Substitutions in a minibinder against a TetR-type protein

A tryptophan, set among aliphatic and charged side chains, was the most distinctive residue of the largely helical site studied here. The target was an HTH TetR-type domain-containing protein, and the binder a 92-residue minibinder. All structures and effects on binding were computed, and none was measured.

Target sequence: MDCQVDSKPRWERRKEARPKELLASAIELFVERGFASTRLEDVARRAGVSKGTLYLYYANKEDLFKAVVRQTILPMIDDAETSVAEFDGNSAELLRQVILSWWVRIGATKASGISKLILAEADNFPEMARFYQEEVMARGMRMISNMLERGIRRGEFRAIDVSQTAQVLIAPLLMLSTWKHTIAPCDRCDLQPEAFLEAFLDITLHGLLPASR

Starting binder sequence: GKLSEEEFQEKKKELYLKLQLEALKKVERSSSSSSSSSDEDEERRLRRIRGKANLLANEEFYLISKEQGDGLPFNFNFIDEVKDEAFRRFRE

In the starting model, the binder's second helix ran from target Glu86 and Asp79, past Ser101 and Val104, to Trp103 and Glu198. The following loop and third helix supplied further contacts. Every substitution below was in the binder. Each mutant was built on, and compared with, the reference: the best design up to that point, initially the starting binder.

Mutant 1. Applied to the starting binder, Arg48→Lys and Glu59→Thr were predicted to benefit binding. Both lay in the second helix. Lys48 stayed against target Glu86 without arginine's salt bridge, while Thr59 gave up a salt bridge to target Arg96 and only grazed that region. The binder shifted, bringing its Gly51 and Leu55 to target Ser83 and pairing its Lys83 with target Asp79. This repositioning may have outweighed the lost bridges. The mutant became the reference.

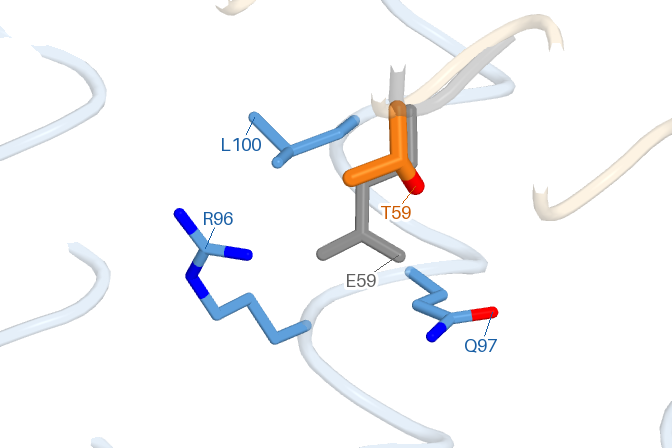
Glu59→Thr beside target Arg96, Gln97 and Leu100, with the old side chain gray, the new one orange and target residues blue. Throughout, dashed lines are the polar contacts of just the one model drawn; the discussion ignores those that don't recur across predictions.

Mutant 2. The variant carrying Phe61→Ile, Leu63→Phe and Lys83→Arg was predicted to associate less readily than the reference. In the second helix, Ile61 still met target Val104, and Phe63 reached target Leu100. Arg83, in the third helix, kept both the salt bridge to target Asp79 and the like-charge proximity to target Arg105. These contacts did not explain the decline.

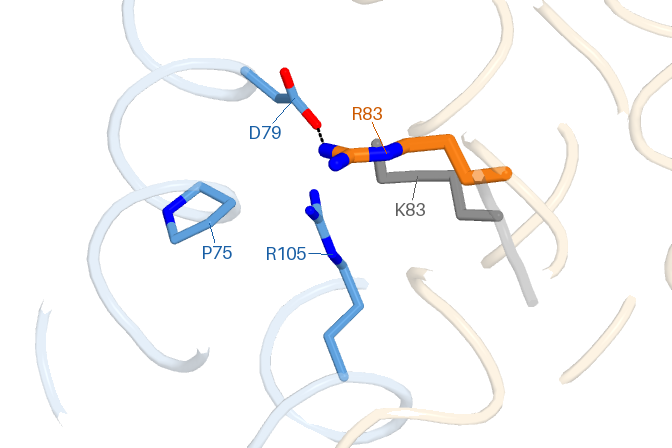
Lys83→Arg near target Pro75, Asp79 and Arg105.

Mutant 3. Introducing Leu55→Val, Tyr62→Thr and Phe74→Tyr greatly lowered predicted affinity, and the complex could not be modelled reliably. In the reference, Leu55 lay against target Ser83, Phe87, Gln97 and Val98. Tyr62 covered target Leu100 and Trp103 and hydrogen-bonded to Glu198, while Phe74, in the loop, rested on target Lys180. The two shorter side chains probably left gaps, although no single cause was isolated.

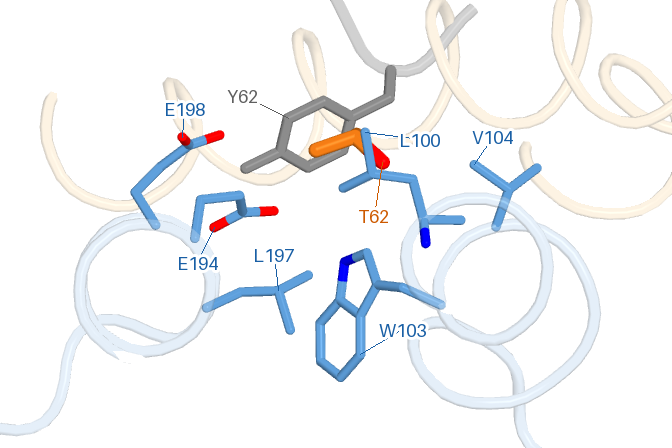
Tyr62→Thr, overlaid on the reference pose, near target Leu100, Trp103 and Glu198.

Mutant 4. Following Pro73→Arg, Phe74→Tyr and Phe78→Asn, the target was expected to be bound far more weakly, and no dependable arrangement emerged. Pro73 had only brushed the target, but may have stiffened the loop that let Phe74 form a backbone hydrogen bond with target Lys110. Phe78, in the third helix, had lain against target Leu23, Ala24 and Thr72, a mostly nonpolar patch probably ill suited to asparagine.

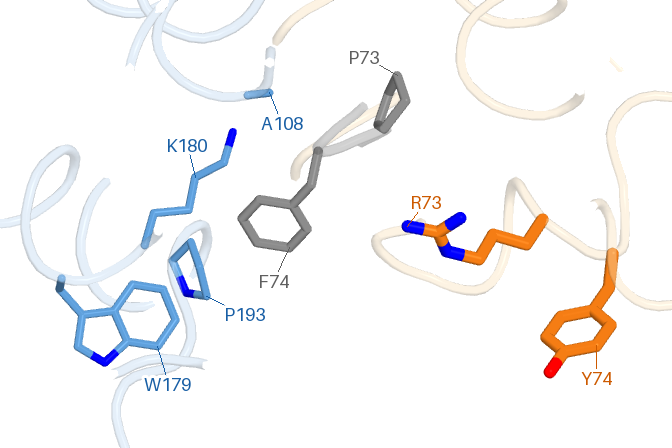
Pro73→Arg and Phe74→Tyr, overlaid on the reference pose, near target Ala108, Trp179 and Lys180.

Mutant 5. With Tyr62→Trp, Phe78→Ile and Glu81→Trp in place, predicted binding was much weaker, and the binder's placement was uncertain. Tryptophan lacked the hydroxyl with which Tyr62 could bond to target Glu198. The other substitutions removed an aromatic ring beside target Leu23 and an acid beside target Lys20. Together with mutant 3, this suggested that position 62 needed tyrosine's particular shape and polarity.

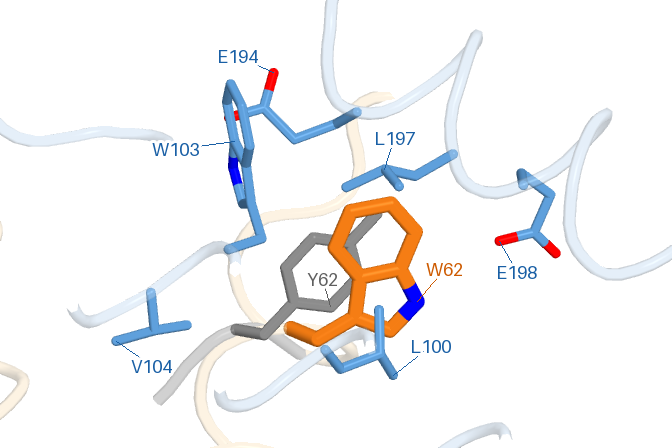
Tyr62→Trp among target Leu100, Trp103, Val104 and Glu198.

Mutant 6. Lys48→Arg, Asn58→Lys and Phe74→Glu gave a binder modelled as far looser, with no trustworthy docking. Arg48 merely restored the starting residue. Asn58, in the second helix, had hydrogen-bonded to target Ser101 and lain against Val104 and Arg105, where a long cation could have been crowded and repelled. Glu74 also removed the ring that had met target Lys180.

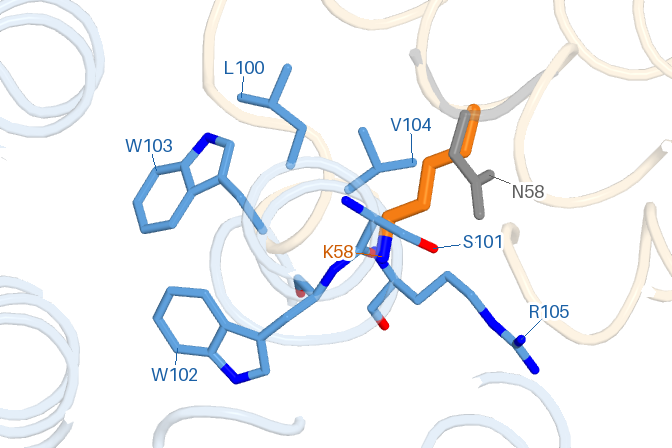
Asn58→Lys, overlaid on the reference pose, near target Ser101, Val104 and Arg105.

Mutant 7. Applied together, Gly51→Ala, Asn58→Ala and Leu72→Ile were predicted to favor binding. Ala51 exchanged a backbone hydrogen bond to target Ser83 for contact with Asp79 and Thr82. Ala58 lost the hydrogen bond to target Ser101 but retained asparagine's neighbors, and Ile72, in the loop, stayed on target Val104 and Ala108. Binder Lys52 gained a salt bridge to target Glu86. The alanines plausibly stabilized the second helix while permitting close approach. All three substitutions entered the reference.

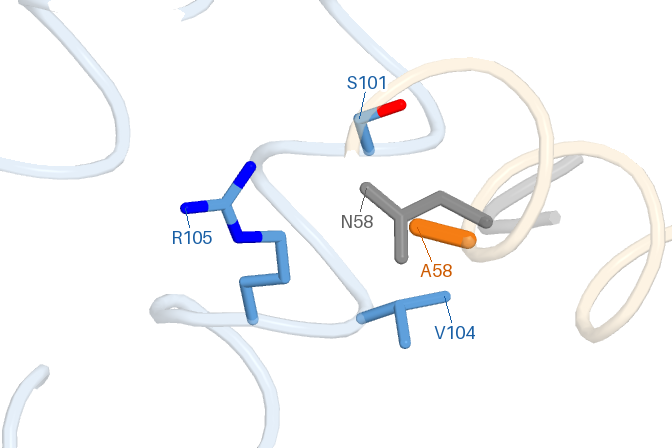
Asn58→Ala facing target Ser101, Val104 and Arg105.

Mutant 8. The variant with Tyr16→Trp, Ala58→Phe and Lys83→Gln was predicted to associate much less readily. Trp16, in the first helix, lost tyrosine's faint target contact, and Gln83 removed a positive charge near target Arg105. Phe58 touched the same residues as alanine, but binder Ile79 lost contact with target Val104 and Arg105. As in mutant 6, bulk at position 58 may have hindered a close fit.

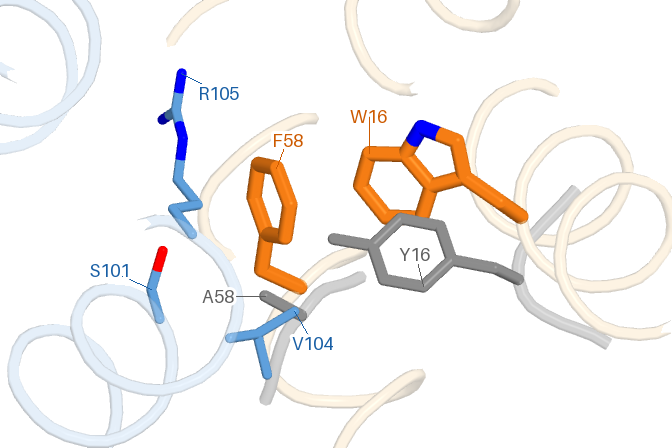
Ala58→Phe and Tyr16→Trp near target Ser101, Val104 and Arg105.

Mutant 9. Introducing Lys52→Arg, Asn75→Asp and Phe76→Val raised predicted affinity. Arg52, in the second helix, lay against target Ser83 and Glu86 without lysine's salt bridge. In the loop, Asp75 turned a marginal contact with target Lys110 into a salt bridge, despite approaching the like-charged Glu28. Val76 settled against target Thr109, which phenylalanine had only skimmed. A better-seated loop was a plausible explanation, and the mutant became the reference.

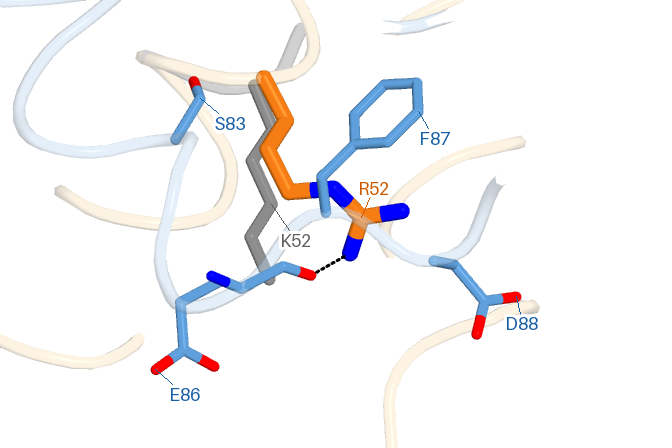
Lys52→Arg near target Ser83, Glu86 and Phe87.

Mutant 10. Following Leu24→Phe and Thr59→Val, binding was expected to be poorer than for the reference. Position 24, in the first helix, made no lasting target contact with either residue. Thr59 had by now acquired a hydrogen bond to the backbone of target Gln97, which valine, similar in shape but without a hydroxyl, could not make. Val59 added contact with target Leu100, but binder Leu55 lost its backbone hydrogen bond to target Ser101.

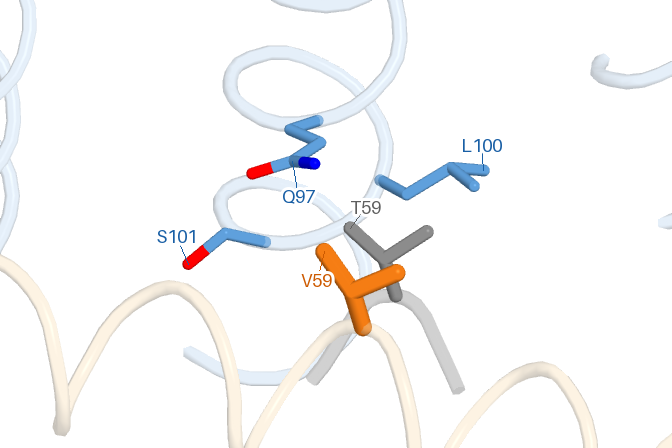
Thr59→Val beside target Gln97, Leu100 and Ser101.

Mutant 11. With Ser38→Gly, Asn54→Arg and Lys66→Arg in place, computed binding was weaker. Loop position 38 stayed off the interface. In the second helix, Arg54 replaced a hydrogen bond to target Asp79 with a salt bridge but came near target Arg105, and Arg66 kept the bridge to target Glu198. Binder Phe74 lost its hold on target Thr109 and Lys110. Charge repulsion or the loosened loop could have been responsible.

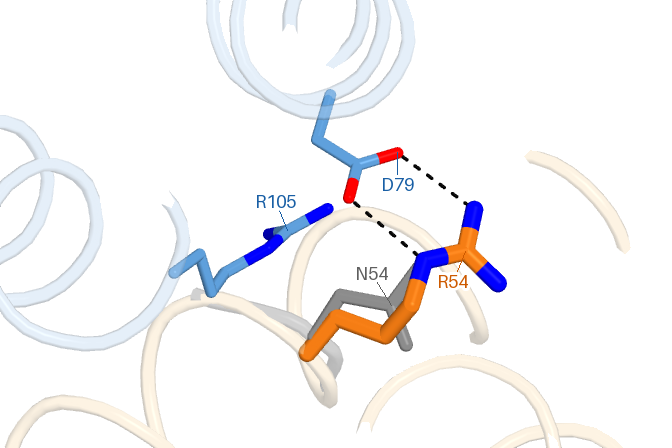
Asn54→Arg near target Asp79 and Arg105.

Mutant 12. Lys48→Arg and Leu55→Glu produced a binder predicted to be looser than the reference. Arg48 preserved the salt bridge to target Glu86. Whereas leucine had rested on target Asp79, Glu55 also reached Ala80, Ser83 and Gln97, hydrogen-bonded to Ser101 and paired with Arg105. The cost of burying a carboxylate beside that aspartate may have exceeded the value of these additions.

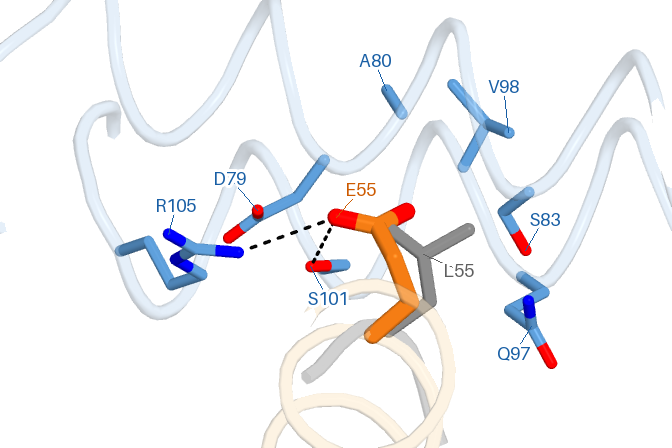
Leu55→Glu among target Asp79, Ser83, Ser101 and Arg105.

Mutant 13. Applied to the reference, Ser31→Asn, Asn54→Arg and Asn77→Leu were predicted to be highly detrimental, leaving the bound geometry unresolved. Loop residue Ser31 had made no persistent contact, and Asn77 had only grazed target Ala24. Replacing Asn54 removed the one established interaction, with target Asp79. Arg54 had been compatible with a modelled complex in mutant 11, however, so the size of the loss was unexplained.

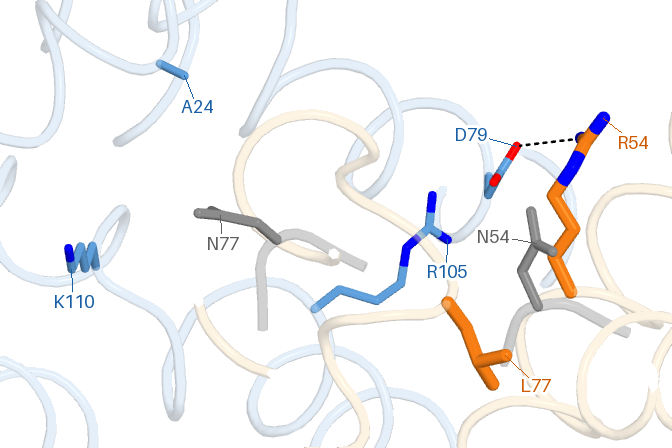
Asn54→Arg and Asn77→Leu with target Ala24, Asp79, Arg105 and Lys110.

Mutant 14. The variant bearing Thr59→Val, Ser65→Thr and Asn77→Leu was predicted to associate less readily. Position 65, in the second helix, remained clear of the target, while Leu77 gained contact with target Lys20, Leu23 and Ala24. Val59 again forfeited the hydrogen bond to target Gln97, and binder Leu55 its bond to target Ser101. The added nonpolar contact apparently did not compensate.

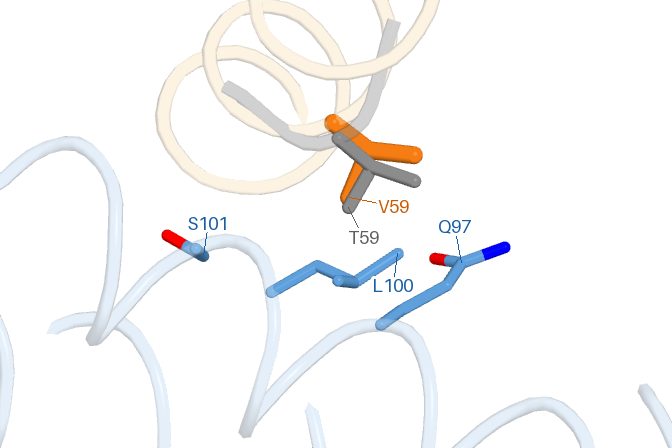
Thr59→Val near target Gln97, Leu100 and Ser101.

Mutant 15. Introducing Thr59→Val, Glu60→Ala and Phe74→Leu lowered predicted affinity. Val59 behaved as before, and neighboring position 60 had no consistent target contact. Phe74 had lain against target Thr109, Lys110 and Lys180 and shared a backbone hydrogen bond with Lys110, whereas Leu74 only brushed Thr109. Hydrophobicity alone therefore seemed insufficient to anchor the loop.

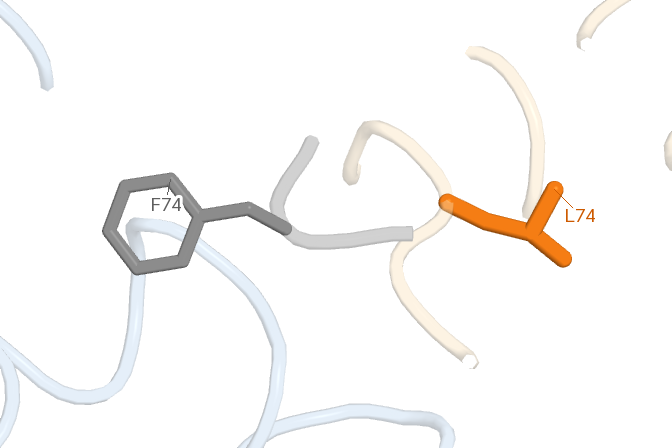
Phe74→Leu, with the earlier binder overlaid on the new pose and no target residue close enough to be drawn.

Mutant 16. Following Tyr16→Lys, Phe74→Arg and Asp84→Lys, the target was expected to be bound far less well. Lys16 lost tyrosine's slight contact with target Val104 and Arg105. Arg74 retained only target Lys180, a like charge, and Lys84, in the third helix, abolished a salt bridge to target Lys20. All three placed cations where the target was already basic, which was probably unfavorable.

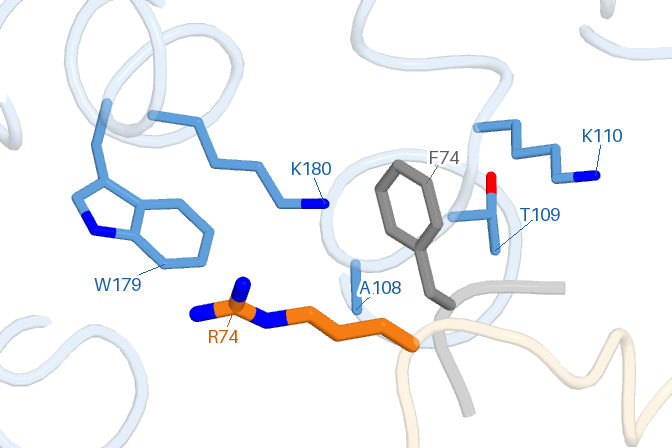
Phe74→Arg near target Thr109, Lys110 and Lys180.

Mutant 17. With Arg52→Tyr, Leu55→His and Phe61→Ala in place, modelled binding was much weaker. Tyr52 left target Ser83 and Glu86 for Phe87, and His55 hydrogen-bonded to target Ser83, Ser101 and the backbone of Asp79 and Ala80. Ala61 no longer reached target Val104, and binder Ile72 also lost that contact. The new polar bonds seemingly could not replace the nonpolar cover over Val104.

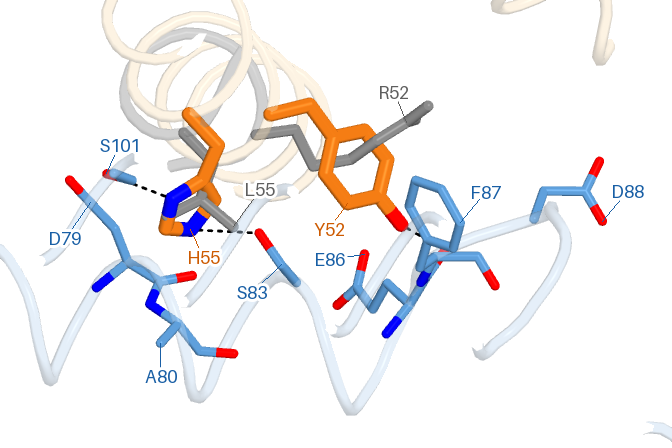
Leu55→His and Arg52→Tyr near target Asp79, Ser83, Phe87 and Ser101.

Mutant 18. Lys26→Glu and Lys66→Arg yielded a binder predicted to be far looser. Position 26, in the first helix, stayed away from the target, and Arg66 maintained the salt bridge to target Glu198. Elsewhere, binder Leu55 and Phe74 lost their backbone hydrogen bonds to target Ser101 and Lys110, respectively. The local contacts did not account for so large an effect.

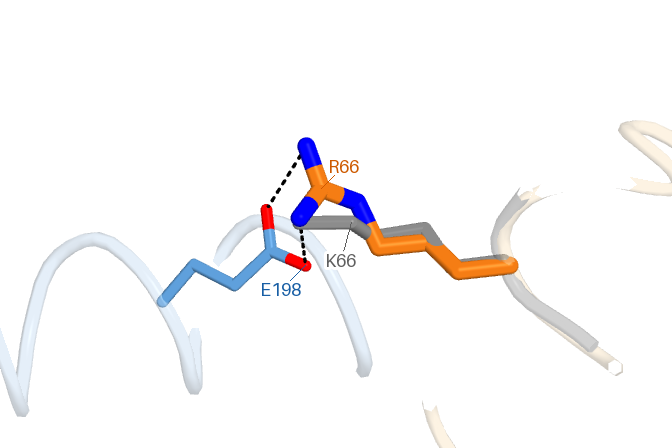
Lys66→Arg beside target Glu198.

The best design overall was mutant 9, which carried Arg48→Lys, Gly51→Ala, Lys52→Arg, Asn58→Ala, Glu59→Thr, Leu72→Ile, Asn75→Asp and Phe76→Val. Its interface was modelled with confidence, and it was predicted to bind far better than the starting binder.

Final binder sequence: GKLSEEEFQEKKKELYLKLQLEALKKVERSSSSSSSSSDEDEERRLRKIRARANLLAATEFYLISKEQGDGIPFDVNFIDEVKDEAFRRFRE

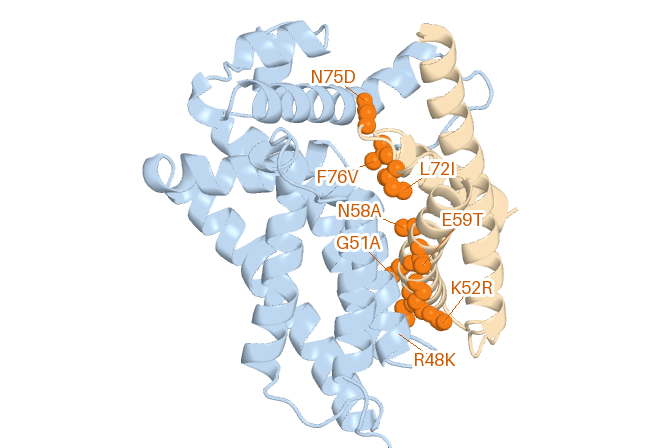
The final complex, with the target pale blue, the binder pale orange and side chains that differ from the start shown as orange spheres.

Because substitutions were always combined, preferences at single positions remained inferences. Along the second helix, the predictions favored small residues at 51 and 58, leucine at 55 and a threonine hydroxyl at 59 for the backbone of target Gln97. Binder Phe61 and Ile72 covered target Val104, and Tyr62 spanned target Leu100 and Trp103 while bonding to Glu198. In the loop, the preferred set was Phe74 against target Thr109, Lys110 and Lys180, an acid at 75 and valine at 76. Polar partners completed the interface: binder Lys48 and Arg52 for target Glu86, Asn54 for Asp79, Lys66 for Glu198 and Asp84 for Lys20.

The predictions argued against bulk at 58, charged or polar side chains at 55, valine at 59, the tested replacements of Tyr62 and Phe74, and added cations near target Lys20, Arg105 or Lys180. They favored a closely fitting helix and an anchored loop over simply adding hydrogen bonds or salt bridges.